# Editing an antibody against the charged surface of Q0ATU2

The protein with UniProt accession Q0ATU2 poses an awkward chemical problem. At the site explored here, lysines and arginines sit among acidic residues on helices and neighboring loops. Such side chains are comfortable in water, and a binder that covers them must make up for the water it displaces.

Target sequence: MLDKKARIRTSREYRNVFEKGKRLSGRFLIIYYVENALDNNRFGFITNKKIGMAVIRNRIKRQLRAIVREYQGQVKNKHDIVLVARAGIGKSSFEGMEKDYIAIMKKAGLFARNANKID

Starting antibody variable domains: VH: EVQLVESGGGLVQPGGSLRLSCAASGFTVSDNYMNWVRQAPGKGLEWVSIIYRGGSTDYASWAKGRFTISRDNSKNTLYLQMNSLRAEDTAVYYCAREYGSWEYYFDYWGQGTLVTVSS VL: AYDMTQSPSTLSASVGDRVTITCQASQSIDSWLAWYQQKPGKAPKLLIHKASSLESGVPSRFKGSGSGTEFTLTISSLQPDDFATYYCQQYDSYSGEAYTFGGGTKVEIK

Backbone model:
């Protein structure tokens, strides 16, 4: 579980990321990210109804939170990052989602240079 | 020396089944992302399936439900179980190791094993 | 459906010739492209990753270039060992297919 301060919580916070942030698409995920004025990162998670019923969307959110938690110590600080699940994510395994997250985060340059080996 | 050796190909009638093997040496199969890629005679390369380090699997949409990728870590061997075979499944099947942990290209390939599906 | 288009499909050349093979993506893939060599009856061999990074042990006469939608593999002086089929592969997952290969270019003796 991510700490309370590491979560994007309000509609205004989400809208700021979508309006001011950069966007990168992966196989199962889209990320939006922008620098914030805090000393920490914040993460948001979006699953829309195209993905499936609420039980399925909640499972995917839990899986994505677990992935983010595992790698959060390697993410450059001072960013708000929103993960948007693509419609096909329900067909992916957990490790497929994890691989996609790492690939996108590397392409965005959001991992710290001296982070533990991901590769 | 990294080596991958496929076996188990042959002639099979439509609707039949076949299990391919890929014996690995010079590295540990379960420490890597392992893939099957096929090539129909005179045609290009087509991805089939992946098995991740933790044992999760993903498939090309046309293979899901008919093909099963697996491994036996005690034998350092990758498998592809192919069921309900069709003429369009006629191809050379390669096992391939993915470079690094989070890249999507293949640094080592086996020699391949030919599967022919014909009546 | 992201397609990789290779050209030409077949190329005839002599030893010593400069050979250029082109791969085009239907949308930008930045530099996330690999090149493979395949000889008859043999497995593909990785030559280049990230458009231009030469793999260890691959002769320096092979050179990859390009970014975005257009990529080239150039062999500066063709050798007998270079008569083979060459494939590009995009690995930019934004397109929804991480393992999309080009149709191949066969380099034959003139």
């Amino acid at each position: 579980m991510l700490d309370k301060k590491a979560r994007i919580r309000t509609s205004r916070e989400y809208r700021n990321v979508f309006e001011k942030g950069k966007r990168l698409s992966g196989r199962f995920l889209i990320i939006y990210y922008v620098e914030n004025a805090l000393d920490n990162n914040r993460f948001g998670f979006i699953t829309n109804k195209k993905i499936g019923m609420a039980v399925i969307r909640n499972r995917i959110k839990r899986q994505l939170r677990a992935i983010v938690r595992e790698y959060q110590g390697q993410v450059k600080n001072k960013h708000d990052i929103v993960l948007v699940a693509r419609a096909g994510i329900g067909k992916s395994s957990f490790e497929g989602m994890e691989k996609d997250y790492i690939a996108i985060m590397k392409k965005a340059g959001l991992f710290a240079r001296n982070a533990n080996k991901i590769d | 020396e990294v080596q991958l050796v496929e076996s188990g190909g042959g002639l099979v009638q439509p609707g039949g089944s076949l299990r391919l093997s890929c014996a690995a040496s010079g590295f540990t199969v379960s420490d890597n992302y392992m893939n099957w890629v096929r090539q129909a005679p005179g045609k290009g390369l087509e991805w089939v399936s992946i098995i991740y380090r933790g044992g999760s699997t993903d498939y090309a949409s046309w293979a899901k439900g008919r093909f099963t990728i697996s491994r036996d870590n005690s034998k350092n061997t990758l498998y592809l179980q192919m069921n309900s075979l069709r003429a369009e499944d006629t191809a050379v099947y390669y096992c391939a190791r993915e470079y690094g942990s989070w890249e999507y290209y293949f640094d080592y390939w086996g020699q391949g094993t030919l599967v022919t599906v014909s009546s | 459906a992201y397609d990789m288009t290779q050209s030409p499909s077949t190329l005839s050349a002599s030893v010593g010739d400069r050979v250029t093979i082109t791969c085009q993506a239907s949308q930008s893939i930045d530099s996330w492209l690999a090149w493979y060599q395949q000889k008859p009856g043999k497995a593909p061999k990785l030559l280049i990753h990230k458009a231009s990074s030469l793999e260890s042990g691959v002769p320096s006469r092979f050179k990859g270039s390009g970014s975005g939608t257009e990529f080239t593999l150039t062999i500066s002086s063709l050798q007998p060992d270079d008569f083979a089929t060459y494939y590009c592969q995009q690995y930019d997952s934004y397109s929804g297919e991480a393992y999309t290969f080009g149709g191949g270019t066969k380099v034959e003796i003139k």

All structures and outcomes here came from computation, and none was measured experimentally. H: and L: mark the antibody's heavy and light chains, unprefixed residues belong to the target, and numbering is sequential along each chain. Each round edited the running best, initially the starting antibody, which could not be placed reliably on the target.

## Round 1: H:D31→N + H:G54→R

H:D31→N + H:G54→R was predicted to make little difference and was not kept. In CDR-H2, the new arginine formed salt bridges with E95 and E98, along with a backbone hydrogen bond to E95. H:N31, in CDR-H1, found no lasting partner. Arginine suits an acidic patch, but that match brought no overall gain here.

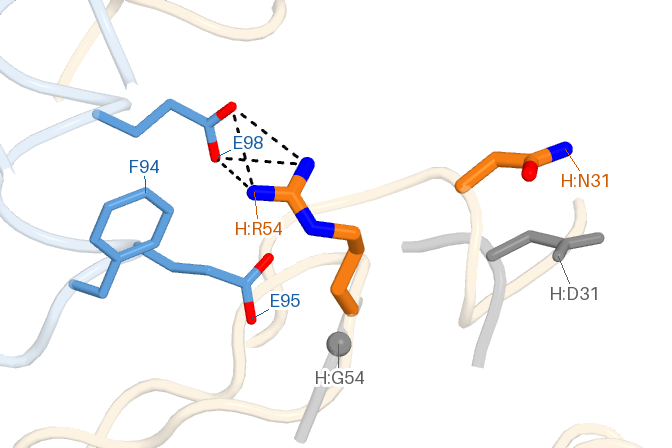
H:G54→R + H:D31→N with F94, E95 and E98, showing old side chains in gray, new ones in orange and target residues in blue. Throughout, dashed lines are the polar contacts of just the one model drawn; some don't hold up in repeat predictions, and the text doesn't count them.

## Round 2: H:G54→R + H:Y99→G + L:Y91→W

H:G54→R + H:Y99→G + L:Y91→W was expected to give a far stronger binder, which became the running best. H:R54 paired with E70 and E98, while the broad ring of L:W91, in CDR-L3, lay against G26 and R27. H:G99 made no steady contact, though removing a tyrosine may have given CDR-H3 room to settle. Since the arginine had not sufficed in round 1, one or both other edits probably mattered.

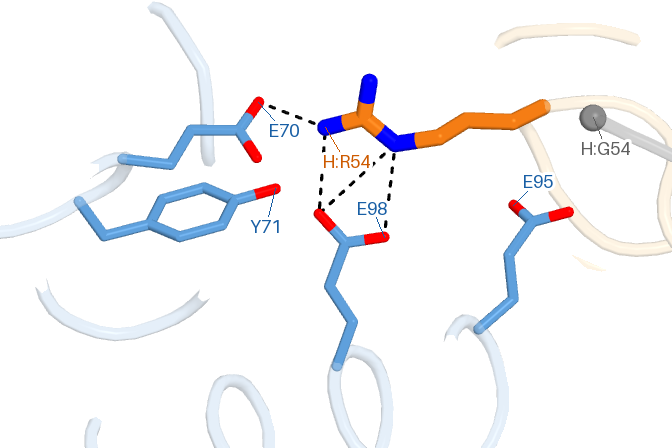
H:G54→R with target residues E70, Y71, E95 and E98.

## Round 3: H:G99→Y + H:S101→G + L:W91→Y

H:G99→Y + H:S101→G + L:W91→Y was predicted to be very damaging and was discarded. Neither restored tyrosine held onto the target, so the tryptophan's contact with G26 and R27 went unreplaced. H:101 merely went from grazing K106 to grazing K99. The antibody shifted, and H:Y104 lost its packing against D100 and A103.

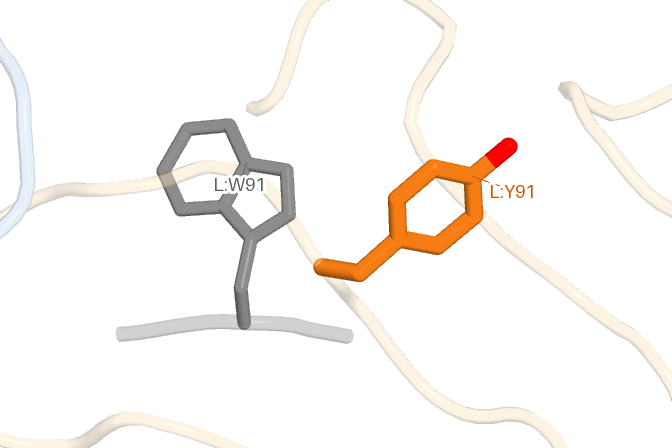
L:W91→Y, with the old binder overlaid on the new pose and no target residue near enough to draw.

## Round 4: H:G99→Y + L:W91→Y + L:G96→D

A far weaker binder was expected from H:G99→Y + L:W91→Y + L:G96→D, so the running best stood. The pose moved, leaving L:Y91 only brushing K107. L:D96 and L:S93 gained backbone hydrogen bonds to R27, but these apparently could not offset lost contacts with S25, G26 and D100.

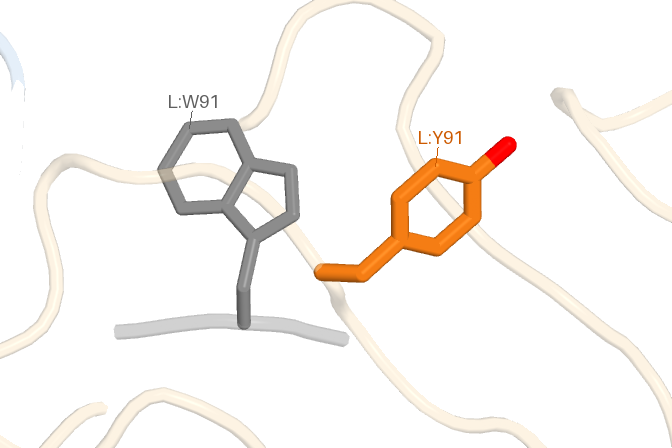
L:W91→Y, with the old binder superimposed on the new pose and no target residue within drawing range.

## Round 5: H:Y33→D + H:G99→Y + L:W91→Y

H:Y33→D + H:G99→Y + L:W91→Y was rejected as severely damaging in the prediction. H:Y33, in CDR-H1, had rested against K99, and now the antibody had no reliable placement. The aspartate cannot be singled out: rounds 3 to 5 all restored the same tyrosines, which suggests a shared cause.

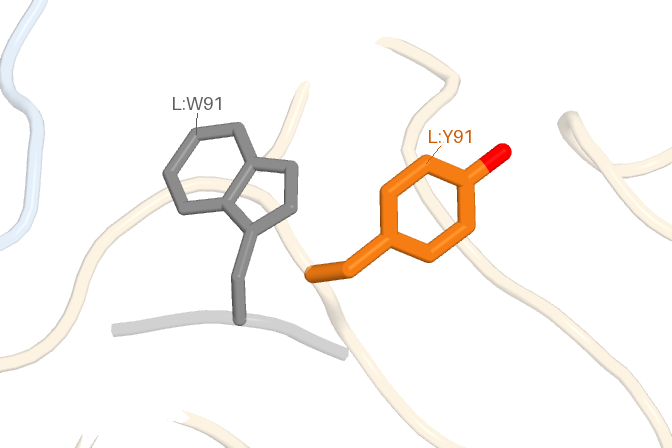
L:W91→Y in an overlay of the old binder on the new pose, with no target residue close enough to show.

## Round 6: H:S101→P + H:W102→T + H:E103→W + L:S93→E

Predicted to be advantageous, H:S101→P + H:W102→T + H:E103→W + L:S93→E was carried forward. Where L:S93 had only skimmed the target, glutamate formed a salt bridge with R86 and hydrogen bonds to the backbone of A87 and G88. A carboxylate suits a loop offering both positive charge and backbone NH groups.

In CDR-H3, H:P101 sat more firmly against K106, while the smaller H:T102 loosened contact with K106 and K107. H:W103 gave up the glutamate's salt bridge to K106 and lay against K99 and I102, plausibly covering their hydrocarbon portions. No edit's individual share was isolated.

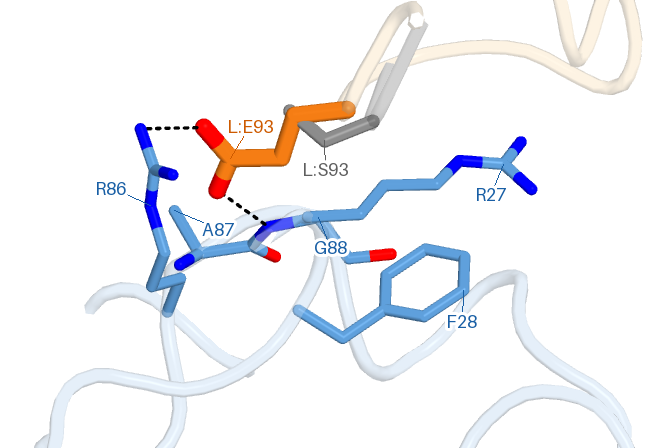
L:S93→E with R27, F28, R86, A87 and G88.

## Round 7: H:D58→E + H:P101→S + L:K50→D

H:D58→E + H:P101→S + L:K50→D left predicted binding about level and was not adopted. The longer H:E58 reached R27, and L:D50, in CDR-L2, paired with K107, where the old lysine had no steady partner. Serine, however, largely lost proline's contact with K106. Gains and losses may have cancelled.

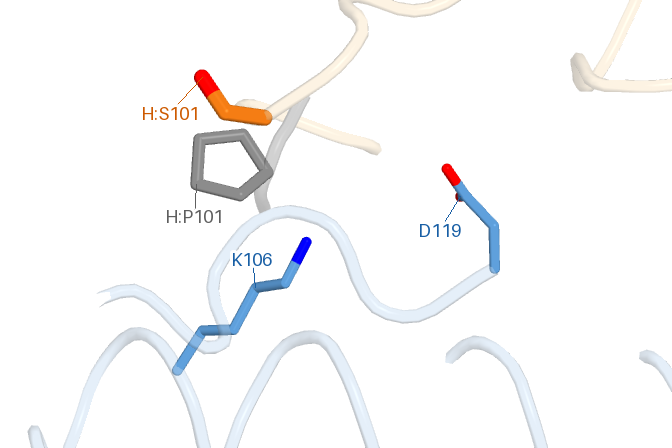
H:P101→S with K106 and D119.

## Round 8: H:T102→E + L:Y94→F

H:T102→E + L:Y94→F was predicted to be tolerated without benefit, leaving the running best unchanged. H:E102 lay closer against K106 and K107 but formed no salt bridge, and L:F94 touched A87 as well as G88. Elsewhere, H:Y104 lost its packing against D100, and H:D31 came near the similarly charged D119, possibly offsetting those gains.

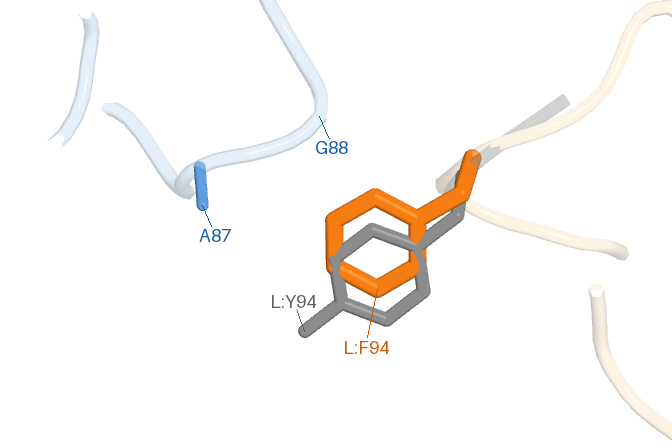
L:Y94→F with A87 and G88.

## Round 9: L:Y94→F

On its own, L:Y94→F was expected to yield a much weaker binder and was dropped. The residue traded its packing against G88 for a backbone hydrogen bond to K91. L:D92 lost its backbone bond to R27, and several heavy-chain contacts rearranged. Phenylalanine lacks only tyrosine's hydroxyl, and the contacts do not explain why that was so costly here yet tolerated alongside H:T102→E.

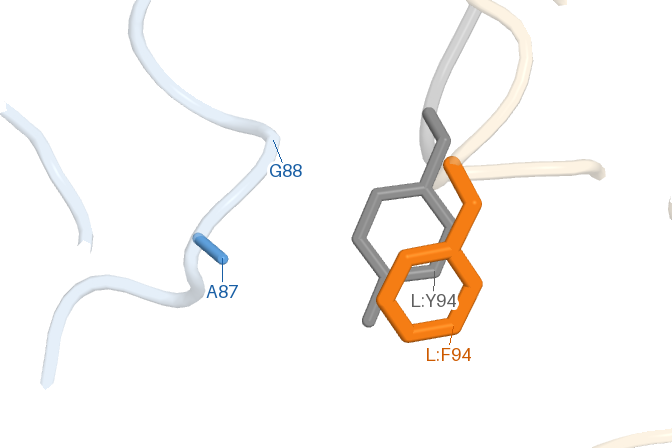
L:Y94→F beside target residues A87 and G88.

## Round 10: H:D58→E + H:S61→D

H:D58→E + H:S61→D was predicted to be damaging and was set aside. H:E58 again paired with R27, whereas aspartate had only grazed S93. Framework position H:61 had no steady contact before or after. Meanwhile, CDR-H3 lost packing against K106, I102 and D100, which may have outweighed the new charge pairing.

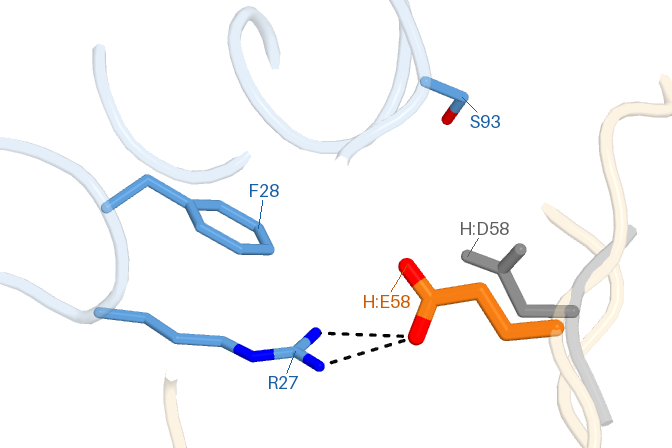
H:D58→E with R27, F28 and S93.

## Round 11: H:D31→S + H:D58→E + L:K50→D

With H:D31→S + H:D58→E + L:K50→D, the design was expected to be a slightly stronger binder and became the running best. The salt bridges to R27 and K107 seen in round 7 returned, this time with H:P101 retained, which may explain the difference. H:S31, like the aspartate before it, made no lasting contact. H:Y52 gained a hydrogen bond to R27 and L:W91 reached R86, although H:R54 let go of E70.

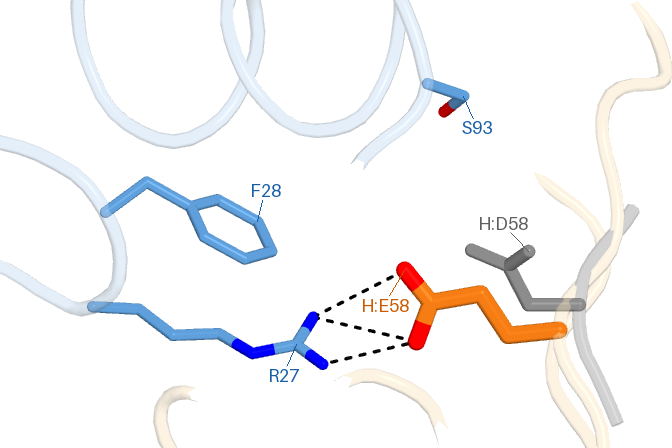
H:D58→E beside target residues R27, F28 and S93.

## Round 12: H:W103→V + L:W91→Q + L:E93→Y

The prediction for H:W103→V + L:W91→Q + L:E93→Y was a far weaker binder, and the edits were discarded. Valine kept contact with K99 but lost I102 and A103. Glutamine did not replace tryptophan's packing against G26, R27 and R86, and the uncharged L:Y93 lost the salt bridge and hydrogen bonds to the loop from R86 to G88. Any of these losses could have contributed.

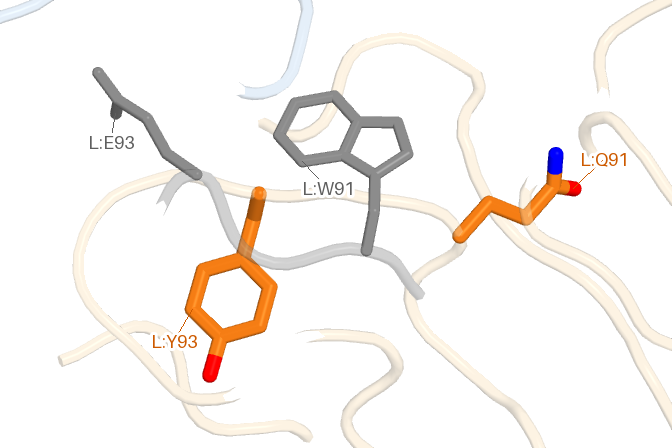
L:E93→Y + L:W91→Q, with the old binder overlaid on the new pose and no target residue near enough to draw.

## Round 13: H:Y52→A

H:Y52→A was predicted to be highly damaging and was not kept. This CDR-H2 tyrosine had lain across E95, G96 and K99 while hydrogen bonding to R27. With alanine, no dependable pose remained. Because G96 has no side chain, it probably lets a flat ring sit close to the helix, in a space a methyl group cannot fill.

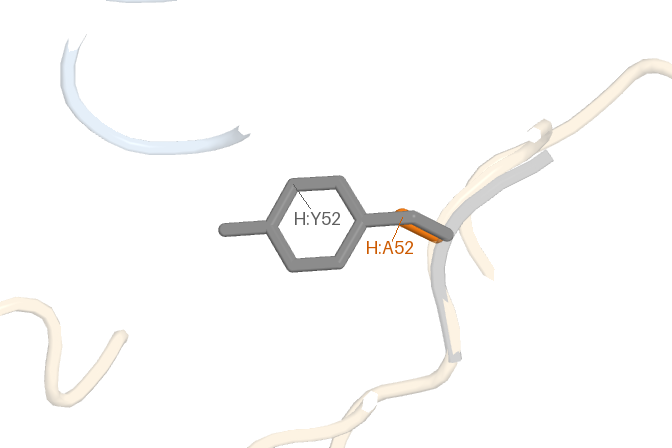
H:Y52→A, with the old binder superimposed on the new pose and no target residue within drawing range.

## Round 14: H:S61→D + H:G100→S + L:E97→T

H:S61→D + H:G100→S + L:E97→T was predicted to be roughly neutral, so the running best stayed. H:S100 just brushed D119, while H:61 and L:97 made no steady contact in either form. These positions appear peripheral, and small gains elsewhere, including L:W32 against I104, brought no clear benefit.

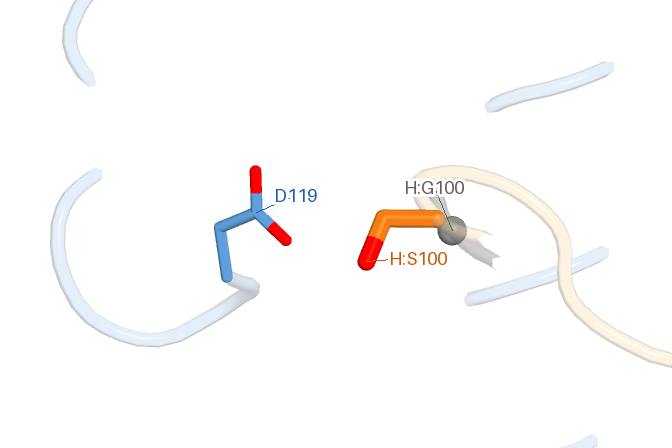
H:G100→S with D119.

## The final design

The best design came from round 11 and was expected to be a far stronger binder than the start, with a confidently modelled interface. It carried H:D31→S + H:G54→R + H:D58→E + H:Y99→G + H:S101→P + H:W102→T + H:E103→W + L:K50→D + L:Y91→W + L:S93→E.

Final sequences: VH: EVQLVESGGGLVQPGGSLRLSCAASGFTVSSNYMNWVRQAPGKGLEWVSIIYRRGSTEYASWAKGRFTISRDNSKNTLYLQMNSLRAEDTAVYYCAREGGPTWYYFDYWGQGTLVTVSS VL: AYDMTQSPSTLSASVGDRVTITCQASQSIDSWLAWYQQKPGKAPKLLIHDASSLESGVPSRFKGSGSGTEFTLTISSLQPDDFATYYCQQWDEYSGEAYTFGGGTKVEIK

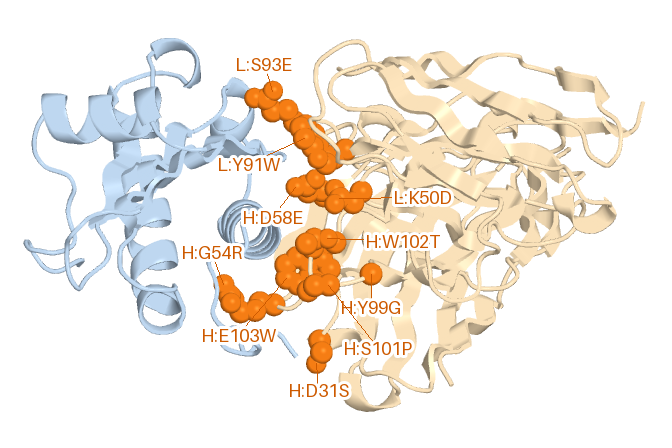
The final complex, with the target in pale blue, the binder in pale orange and side chains changed from the start as orange spheres.

## What this target wants

The predictions favored aromatic rings against the target's glycines and long side chains: tyrosine at H:52 over E95, G96 and K99, tryptophan at L:91 against G26 and R27, and tryptophan at H:103 against K99, I102 and A103. H:Y52 was tested alone, whereas the tryptophans changed only in groups, and L:W91 entered together with glycine at H:99. H:P101 and the unedited H:Y104 added packing along the helix.

Around those rings, they favored matched charges: glutamate at L:93 for R86 and the adjacent backbone, arginine at H:54 for E95 and E98, and, more tentatively, acids at H:58 and L:50 for R27 and K107.

They argued against cutting H:Y52 back to alanine, restoring tyrosines at H:99 and L:91 together, or making L:Y94→F alone. They also gave no reason to chase extra salt bridges at the expense of existing packing.